Substitutions in a nanobody against a metallopeptidase

The target is a metallopeptidase, or possibly one domain of it: MGHERMAEQLGVTVVSGYPPHGWWGSYDPDRHRIMIRPDLGYIQARSTIWHELGHAHYQHVGCTPKQERQARMWAARHLITPSAFVDAARITDDLISIAHRLSVMPDDVRHFEQSLTLDELLHLRKEINKAHE

The starting nanobody, numbered sequentially like the target, is: QVQLQESGGGLVQAGGSLRLSCKASGIILSLYHMTWYRQAPGKERELVALITDGGKTLTVDSVKGRFTISRDNVQNTVYLEMNNLKPEDTAVYYCNAQKRFRLDEYWGQGTQVTVSS

Predicted starting complex, target first:
Amino acid sequence: MGHERMAEQLGVTVVSGYPPHGWWGSYDPDRHRIMIRPDLGYIQARSTIWHELGHAHYQHVGCTPKQERQARMWAARHLITPSAFVDAARITDDLISIAHRLSVMPDDVRHFEQSLTLDELLHLRKEINKAHE
Amino acid sequence: QVQLQESGGGLVQAGGSLRLSCKASGIILSLYHMTWYRQAPGKERELVALITDGGKTLTVDSVKGRFTISRDNVQNTVYLEMNNLKPEDTAVYYCNAQKRFRLDEYWGQGTQVTVSS
């Protein structure tokens, strides 16, 4: 599912502008509005939009470390599928190279990995290593 | 050459505590997922606890609240703090190092933990 359809489902508008403090994006819960800097590259903008959609999904009104972790992991799970991660990880073990292959930010890969349960981690490990026959 | 050396096992009364250590040489511990496994006689080796290269810890439900995995990057050592030990925790405990998701892994020789009633 693309981020435009997710924004529609969440009742959120996305506008161009300059968030405070040099932030790439911001979420205004009162207006149901995401603001994204117009000077971001495609990968940066997409990663940022999904992050702010995470705040909208969880209905965050603040900016606590817990809320940021929730938004980051939720965004990473929409940016990266388990099957796409397996395909990339079969080719390289380098995090930056994985991010490049997946067309995501390196932090998106970190947050995807961080979101895994023990069972998911072990399952992905098994799937990645099947390709070394 | 990579070596993982476990220590801290032994005989302990039920309800007691032990701290296992796994000292690594030949690798930088913080670049690896470090795992404690255990194997009781006649049973399959089972995962007990894992600490990721990023420091996230995961434990299986059977030892949750009783066992804690931790890492000291300066000493290049992983620990398993075991509290409220039960006879069913009796096993050989193994340290494992695996780089992220690859099969390139290293095993220690194991340390025996025996919990008597």

All structures and outcomes here were computed, and none has been tested experimentally.

The first step combined Arg100Leu and Phe101Leu in the nanobody's CDR3, and predicted binding was weaker. Arg100 had formed a salt bridge with the target's Glu113, while Phe101 lay against Phe85, Glu113, Leu116, Leu124, Arg125 and Ile128. The variant could not be placed confidently on the target. Leucine supplies neither a charge nor a broad ring, and either loss may have mattered.

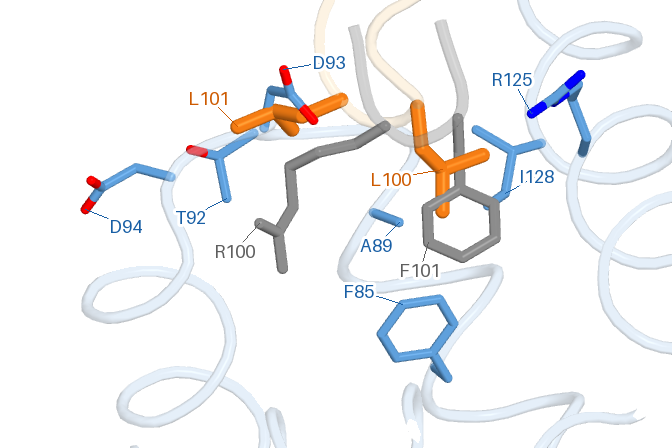
Arg100Leu and Phe101Leu overlaid on the parent near target Phe85, Asp93, Arg125 and Ile128, with old side chains gray, new ones orange and target residues blue. Throughout, dashed lines are the polar contacts of just the one model drawn; the description keeps to bonds found in a majority of the models.

Lys56Thr, in CDR2, was predicted to destabilize the complex. The lysine had hydrogen-bonded to the target backbone at Gln114 and Leu116, and with threonine no reliable binding mode emerged. Threonine can also donate a hydrogen bond, but it was probably too short to reach.

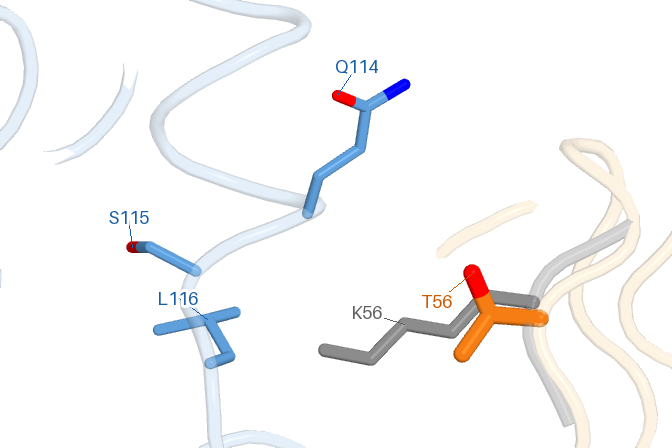
Lys56Thr beside target Gln114, Ser115 and Leu116.

Next, His33Phe in CDR1 was paired with Phe101Tyr, and predicted binding was much stronger. His33 had only grazed the target's Leu121 and Arg125, whereas Phe33 packed against Leu121. Tyr101 gave up contact with Leu116 and Leu124 but kept the rest of the ring's packing and a backbone hydrogen bond to Asn129, and it gained a hydrogen bond to Glu113. Tyrosine plausibly suits a greasy site with an acidic edge, although the two substitutions could not be credited separately. This variant became the parent sequence.

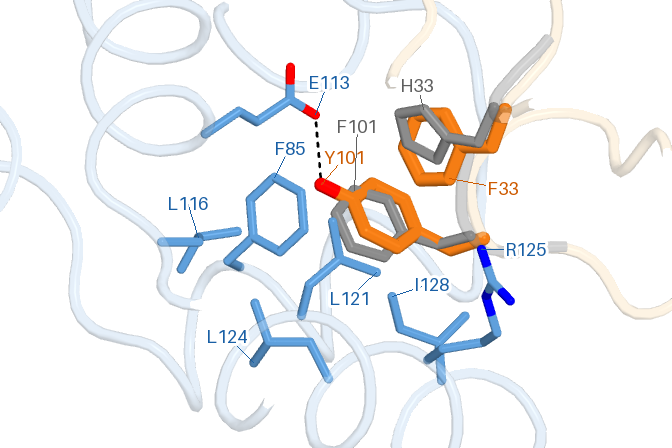
His33Phe and Phe101Tyr among target Phe85, Glu113, Leu121, Arg125 and Ile128.

Arg100Gly was expected to reduce affinity. In the parent, Arg100 paired with the target's Glu113 and hydrogen-bonded to the backbone of Asp93. Glycine lost both interactions and merely brushed Arg125, suggesting that this acidic patch favors a long, positively charged side chain.

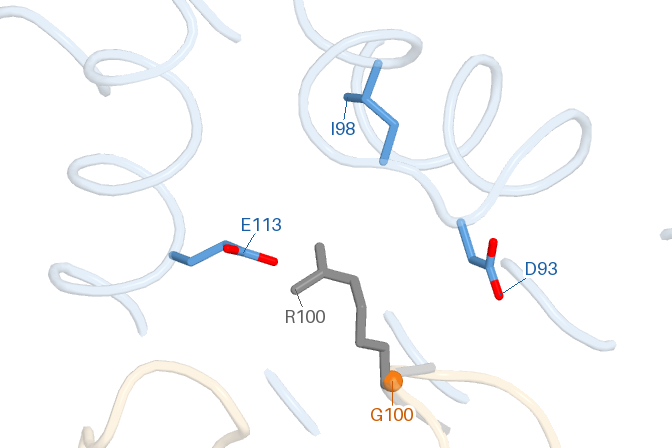
Arg100Gly near target Asp93, Ile98 and Glu113.

With Tyr101Leu, predicted affinity was far lower. The tyrosine had sat among the target's Phe85, Arg125 and Ile128 while hydrogen-bonding to Glu113, and the leucine variant had no well-defined position. Hydrophobicity alone was apparently not enough without the ring and its hydroxyl.

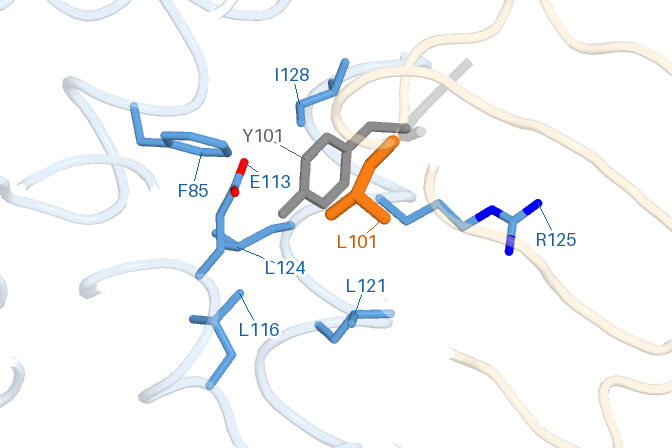
Tyr101Leu amid target Phe85, Glu113, Arg125 and Ile128.

Making Arg100Gly and Tyr101Leu together was predicted to destabilize the complex severely. This removed both the salt bridge and the hydrogen bond to the target's Glu113, and the model could not settle on an arrangement. Each substitution had been unfavorable alone, and neither compensated for the other.

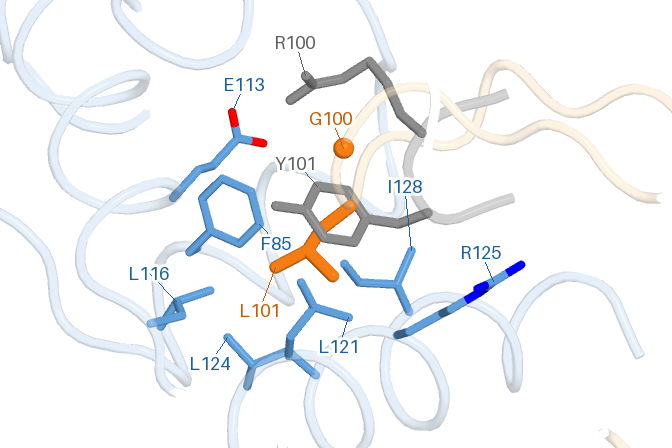
Arg100Gly and Tyr101Leu with target Phe85, Glu113, Leu121 and Arg125.

The following step joined Phe33Tyr to Arg102Asn in CDR3, and predicted binding was greatly reduced. Phe33 had rested on the target's Leu121, while Arg102 lay against Asp93 and hydrogen-bonded to the backbone of Ala89 and Thr92. The variant's placement was uncertain. Asparagine may have been too short to reach that backbone, or the added hydroxyl may have fitted poorly beside Leu121.

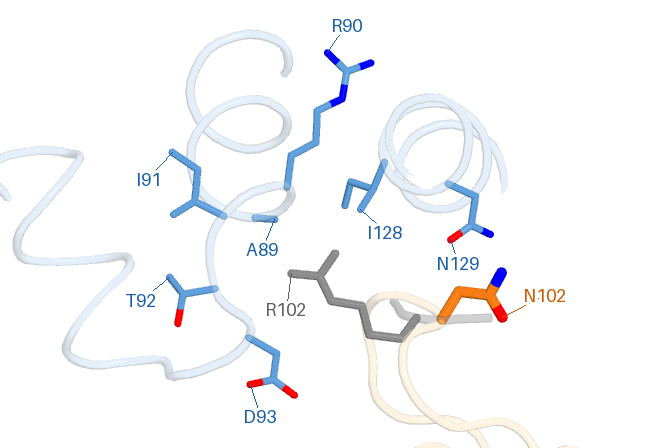
Arg102Asn near target Ala89, Arg90, Thr92 and Asp93.

Phe33Ile with Arg102Asn also gave much weaker predicted binding. The same parental contacts were at stake, and again no dependable complex was modelled. The shared Arg102Asn was a natural suspect, but it was never tried alone, and both replacements for Phe33 could have been harmful too.

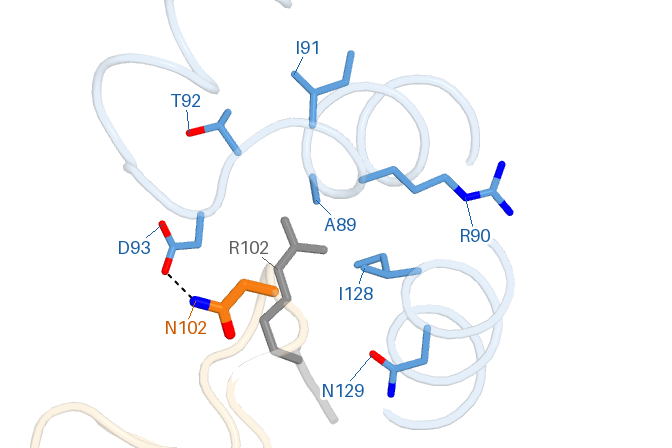
Arg102Asn, from the Phe33Ile variant, beside target Ala89, Thr92 and Asp93.

Leu50Tyr, in CDR2, was expected to reduce affinity sharply. Leu50 had packed against Leu121 on a target helix, and the tyrosine variant could not be positioned with confidence. A larger ring with a polar tip may have crowded this leucine-to-leucine contact.

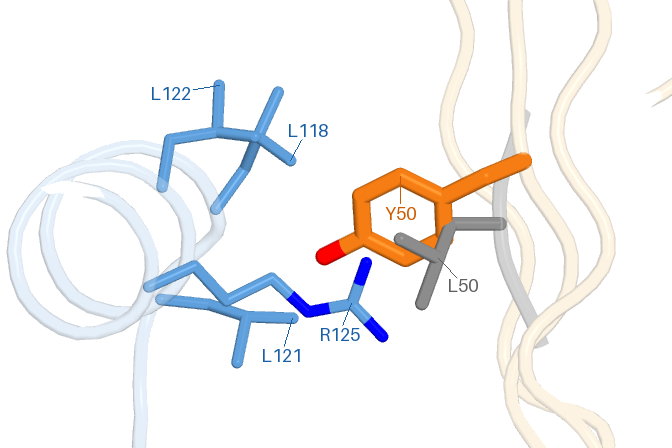
Leu50Tyr facing target Leu118, Leu121, Leu122 and Arg125.

Gln98Arg, Leu103Arg and Asp104Asn were then introduced together in CDR3, and predicted binding was improved. Arg103 preserved the leucine's packing on the target's Asn129, adding a hydrogen bond to that residue's backbone and a salt bridge with Glu133. Arg102 also gained a hydrogen bond to the backbone of Arg90. Arg98 still packed on the target's Arg125, but traded the glutamine's hydrogen bond for a close approach of like charges. Position 104 made no lasting contact before or after. The new polar interactions may have outweighed the repulsion, though no substitution was isolated. All three were carried into the parent sequence.

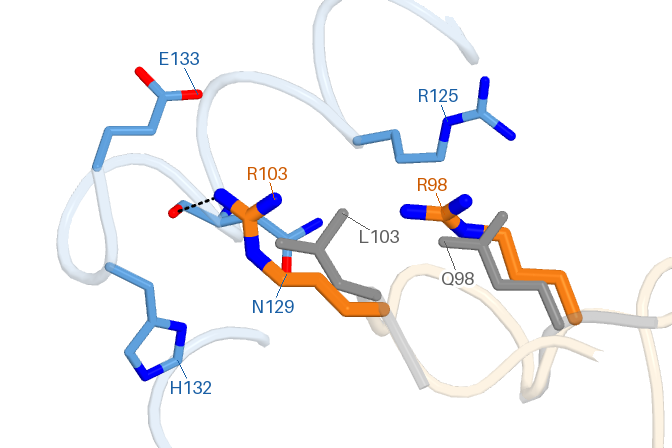
Gln98Arg and Leu103Arg alongside target Arg125, Asn129, His132 and Glu133.

For Phe33Val, predicted affinity was much lower. The phenylalanine had packed on the target's Leu121, and valine left the binding mode unresolved. A small, branched side chain may not have filled the space occupied by the ring, which also suggested that Phe33Ile could have contributed to the earlier loss.

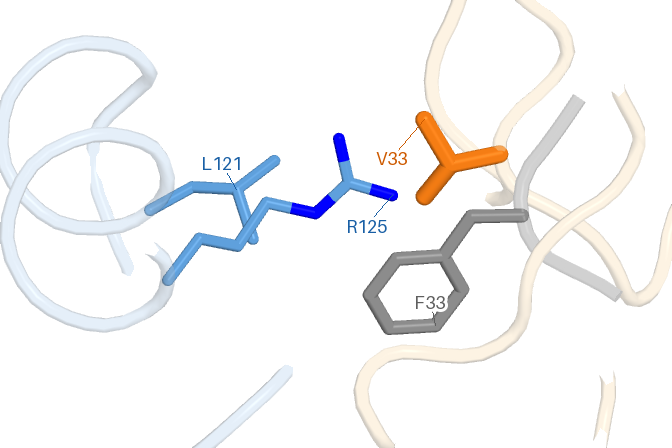
Phe33Val next to target Leu121 and Arg125.

Leu58His in CDR2, combined with Lys99Asn in CDR3, was predicted to destabilize the complex strongly. Leu58 had covered the target's Thr117, Leu118 and Leu121, whereas Lys99 only skimmed Asp93. No trustworthy placement was found. A polar ring on that largely hydrophobic patch seemed the likelier cause, but a role for Lys99Asn could not be excluded.

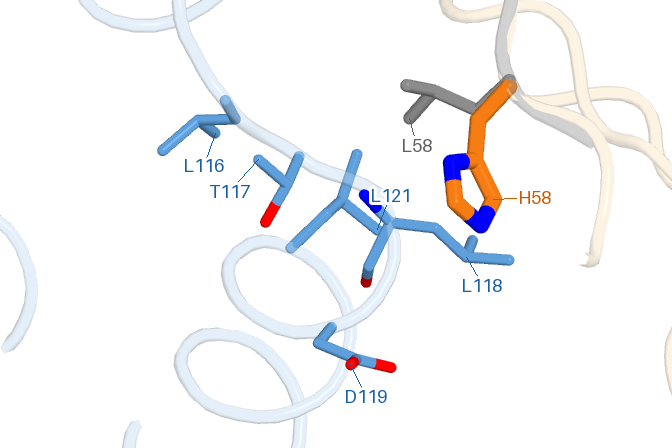
Leu58His overlaid on the parent near target Thr117, Leu118 and Leu121.

Gly54Ala and Leu58Val, both in CDR2, made predicted binding far weaker. Val58 kept contact with the target's Leu118 but no longer reached Thr117 or Leu121. Elsewhere, Tyr101 stopped packing on Glu113, and the nanobody's Asp53 was no longer close to that residue. The shorter valine may explain the loss, although Ala54, which like the glycine made no persistent contact, could have altered the loop's shape.

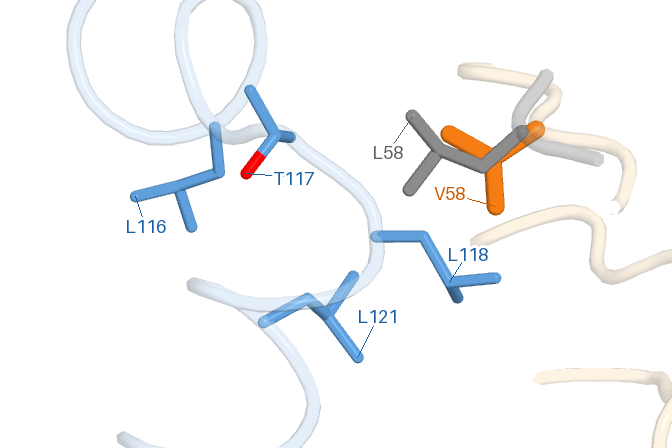
Leu58Val with target Leu116, Thr117, Leu118 and Leu121.

Asp53Phe, also in CDR2, was expected to reduce affinity greatly. Asp53 had sat near the like-charged Glu113 of the target, and the phenylalanine packed against that residue instead. Relieving a repulsion might have seemed helpful, and the contacts did not explain the result.

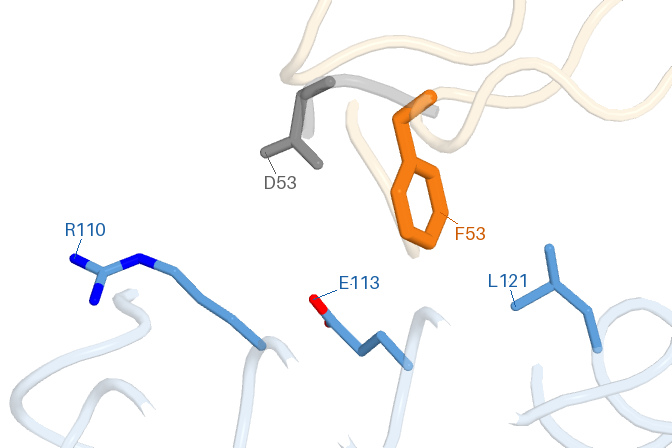
Asp53Phe near target Arg110, Glu113 and Leu121.

The next step combined Thr59Ile in CDR2, the reversion Arg98Gln, and Tyr101Ala, and predicted affinity was far lower. Thr59 had hardly contacted the target's Leu118, and Arg98 had leaned on Arg125. The variant had no convincing orientation. Since Gln98 had been tolerated in earlier parents and Tyr101Leu alone had been very unfavorable, losing the tyrosine was probably the main cause.

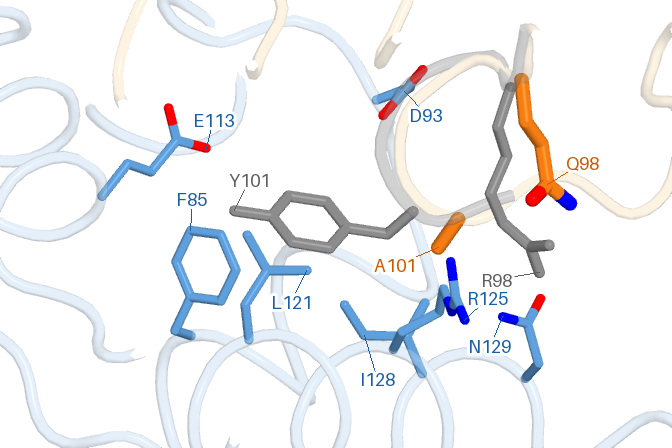
Arg98Gln and Tyr101Ala overlaid on the parent near target Phe85, Glu113, Arg125 and Ile128.

Lys56His was predicted to stabilize the complex. In this parent, Lys56 packed on the target's Gln114 and hydrogen-bonded to its backbone. Histidine kept both contacts and regained the hydrogen bond to the Leu116 backbone seen in the starting design. Its ring may present polar groups more rigidly than lysine while reaching farther than threonine. Although the nanobody's Phe33 lost its packing on Leu121, this variant became the parent sequence.

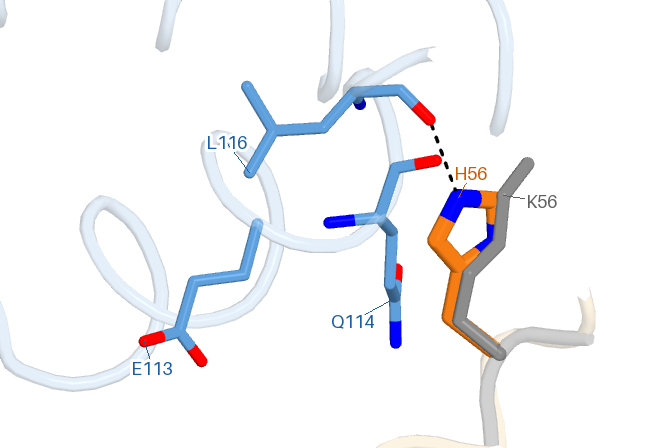
Lys56His beside target Glu113, Gln114 and Leu116.

With Tyr101Asp, predicted binding was drastically reduced. Tyr101 had retained its place among the target's Phe85, Arg125 and Ile128 and its hydrogen bond to Glu113, but the aspartate variant could not be located reliably. Aspartate would leave the hydrophobic surface uncovered and probably bring a negative charge near Glu113.

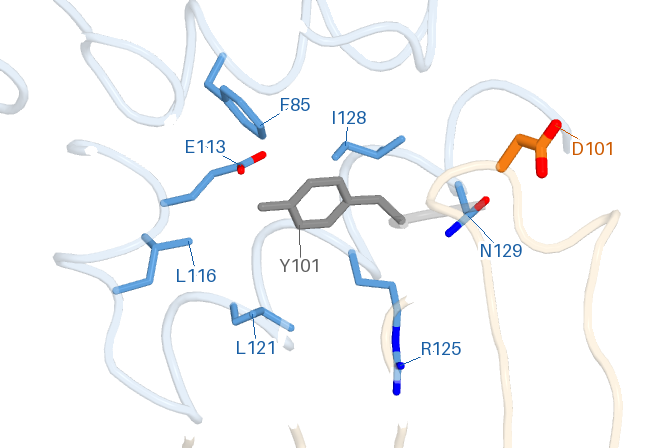
Tyr101Asp overlaid on the parent among target Phe85, Glu113, Arg125 and Ile128.

The best design overall carried His33Phe, Lys56His, Gln98Arg, Phe101Tyr, Leu103Arg and Asp104Asn. Its interface was modelled with confidence, and its predicted binding was much stronger than that of the starting nanobody.

Its sequence was: QVQLQESGGGLVQAGGSLRLSCKASGIILSLYFMTWYRQAPGKERELVALITDGGHTLTVDSVKGRFTISRDNVQNTVYLEMNNLKPEDTAVYYCNARKRYRRNEYWGQGTQVTVSS

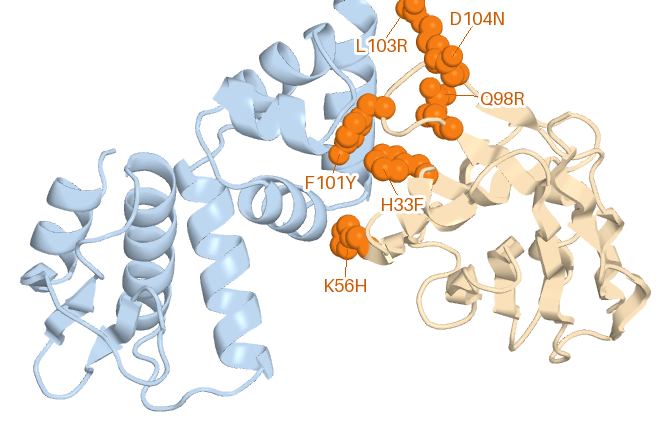
The final complex, with the target pale blue, the nanobody pale orange and side chains that differ from the start as orange spheres.

Against this target, the predictions favored an aromatic residue at nanobody position 101, with tyrosine in the best designs, covering the target's Phe85, Arg125 and Ile128 and hydrogen-bonding to Glu113. Around it, they favored long, basic side chains: Arg100 pairing with Asp93 and Glu113, Arg102 reaching the backbone of Ala89 and Arg90, and Arg103 against Asn129. Support for the last two came only from combined substitutions, and the salt bridge to Glu133 did not persist in the final model.

The target's hydrophobic patch at Leu118 and Leu121 was best matched by the nanobody's Leu50 and Leu58, assisted by framework Leu47. Position 56 favored a side chain able to hydrogen-bond to the target backbone at Gln114 and Leu116, with histidine the best tried. Phenylalanine was preferred at position 33, even though its packing on Leu121 was absent at the end.

The predictions argued against small, aliphatic or acidic residues at nanobody position 101, removing the arginine at 100, shortening the side chain at 33 or 56, tyrosine at 50 and, less certainly, replacing Leu58 or Arg102. They also warned against assuming that every like-charge pair needs fixing: the nanobody's Asp53 and Arg98 both remained beside like charges in the best design.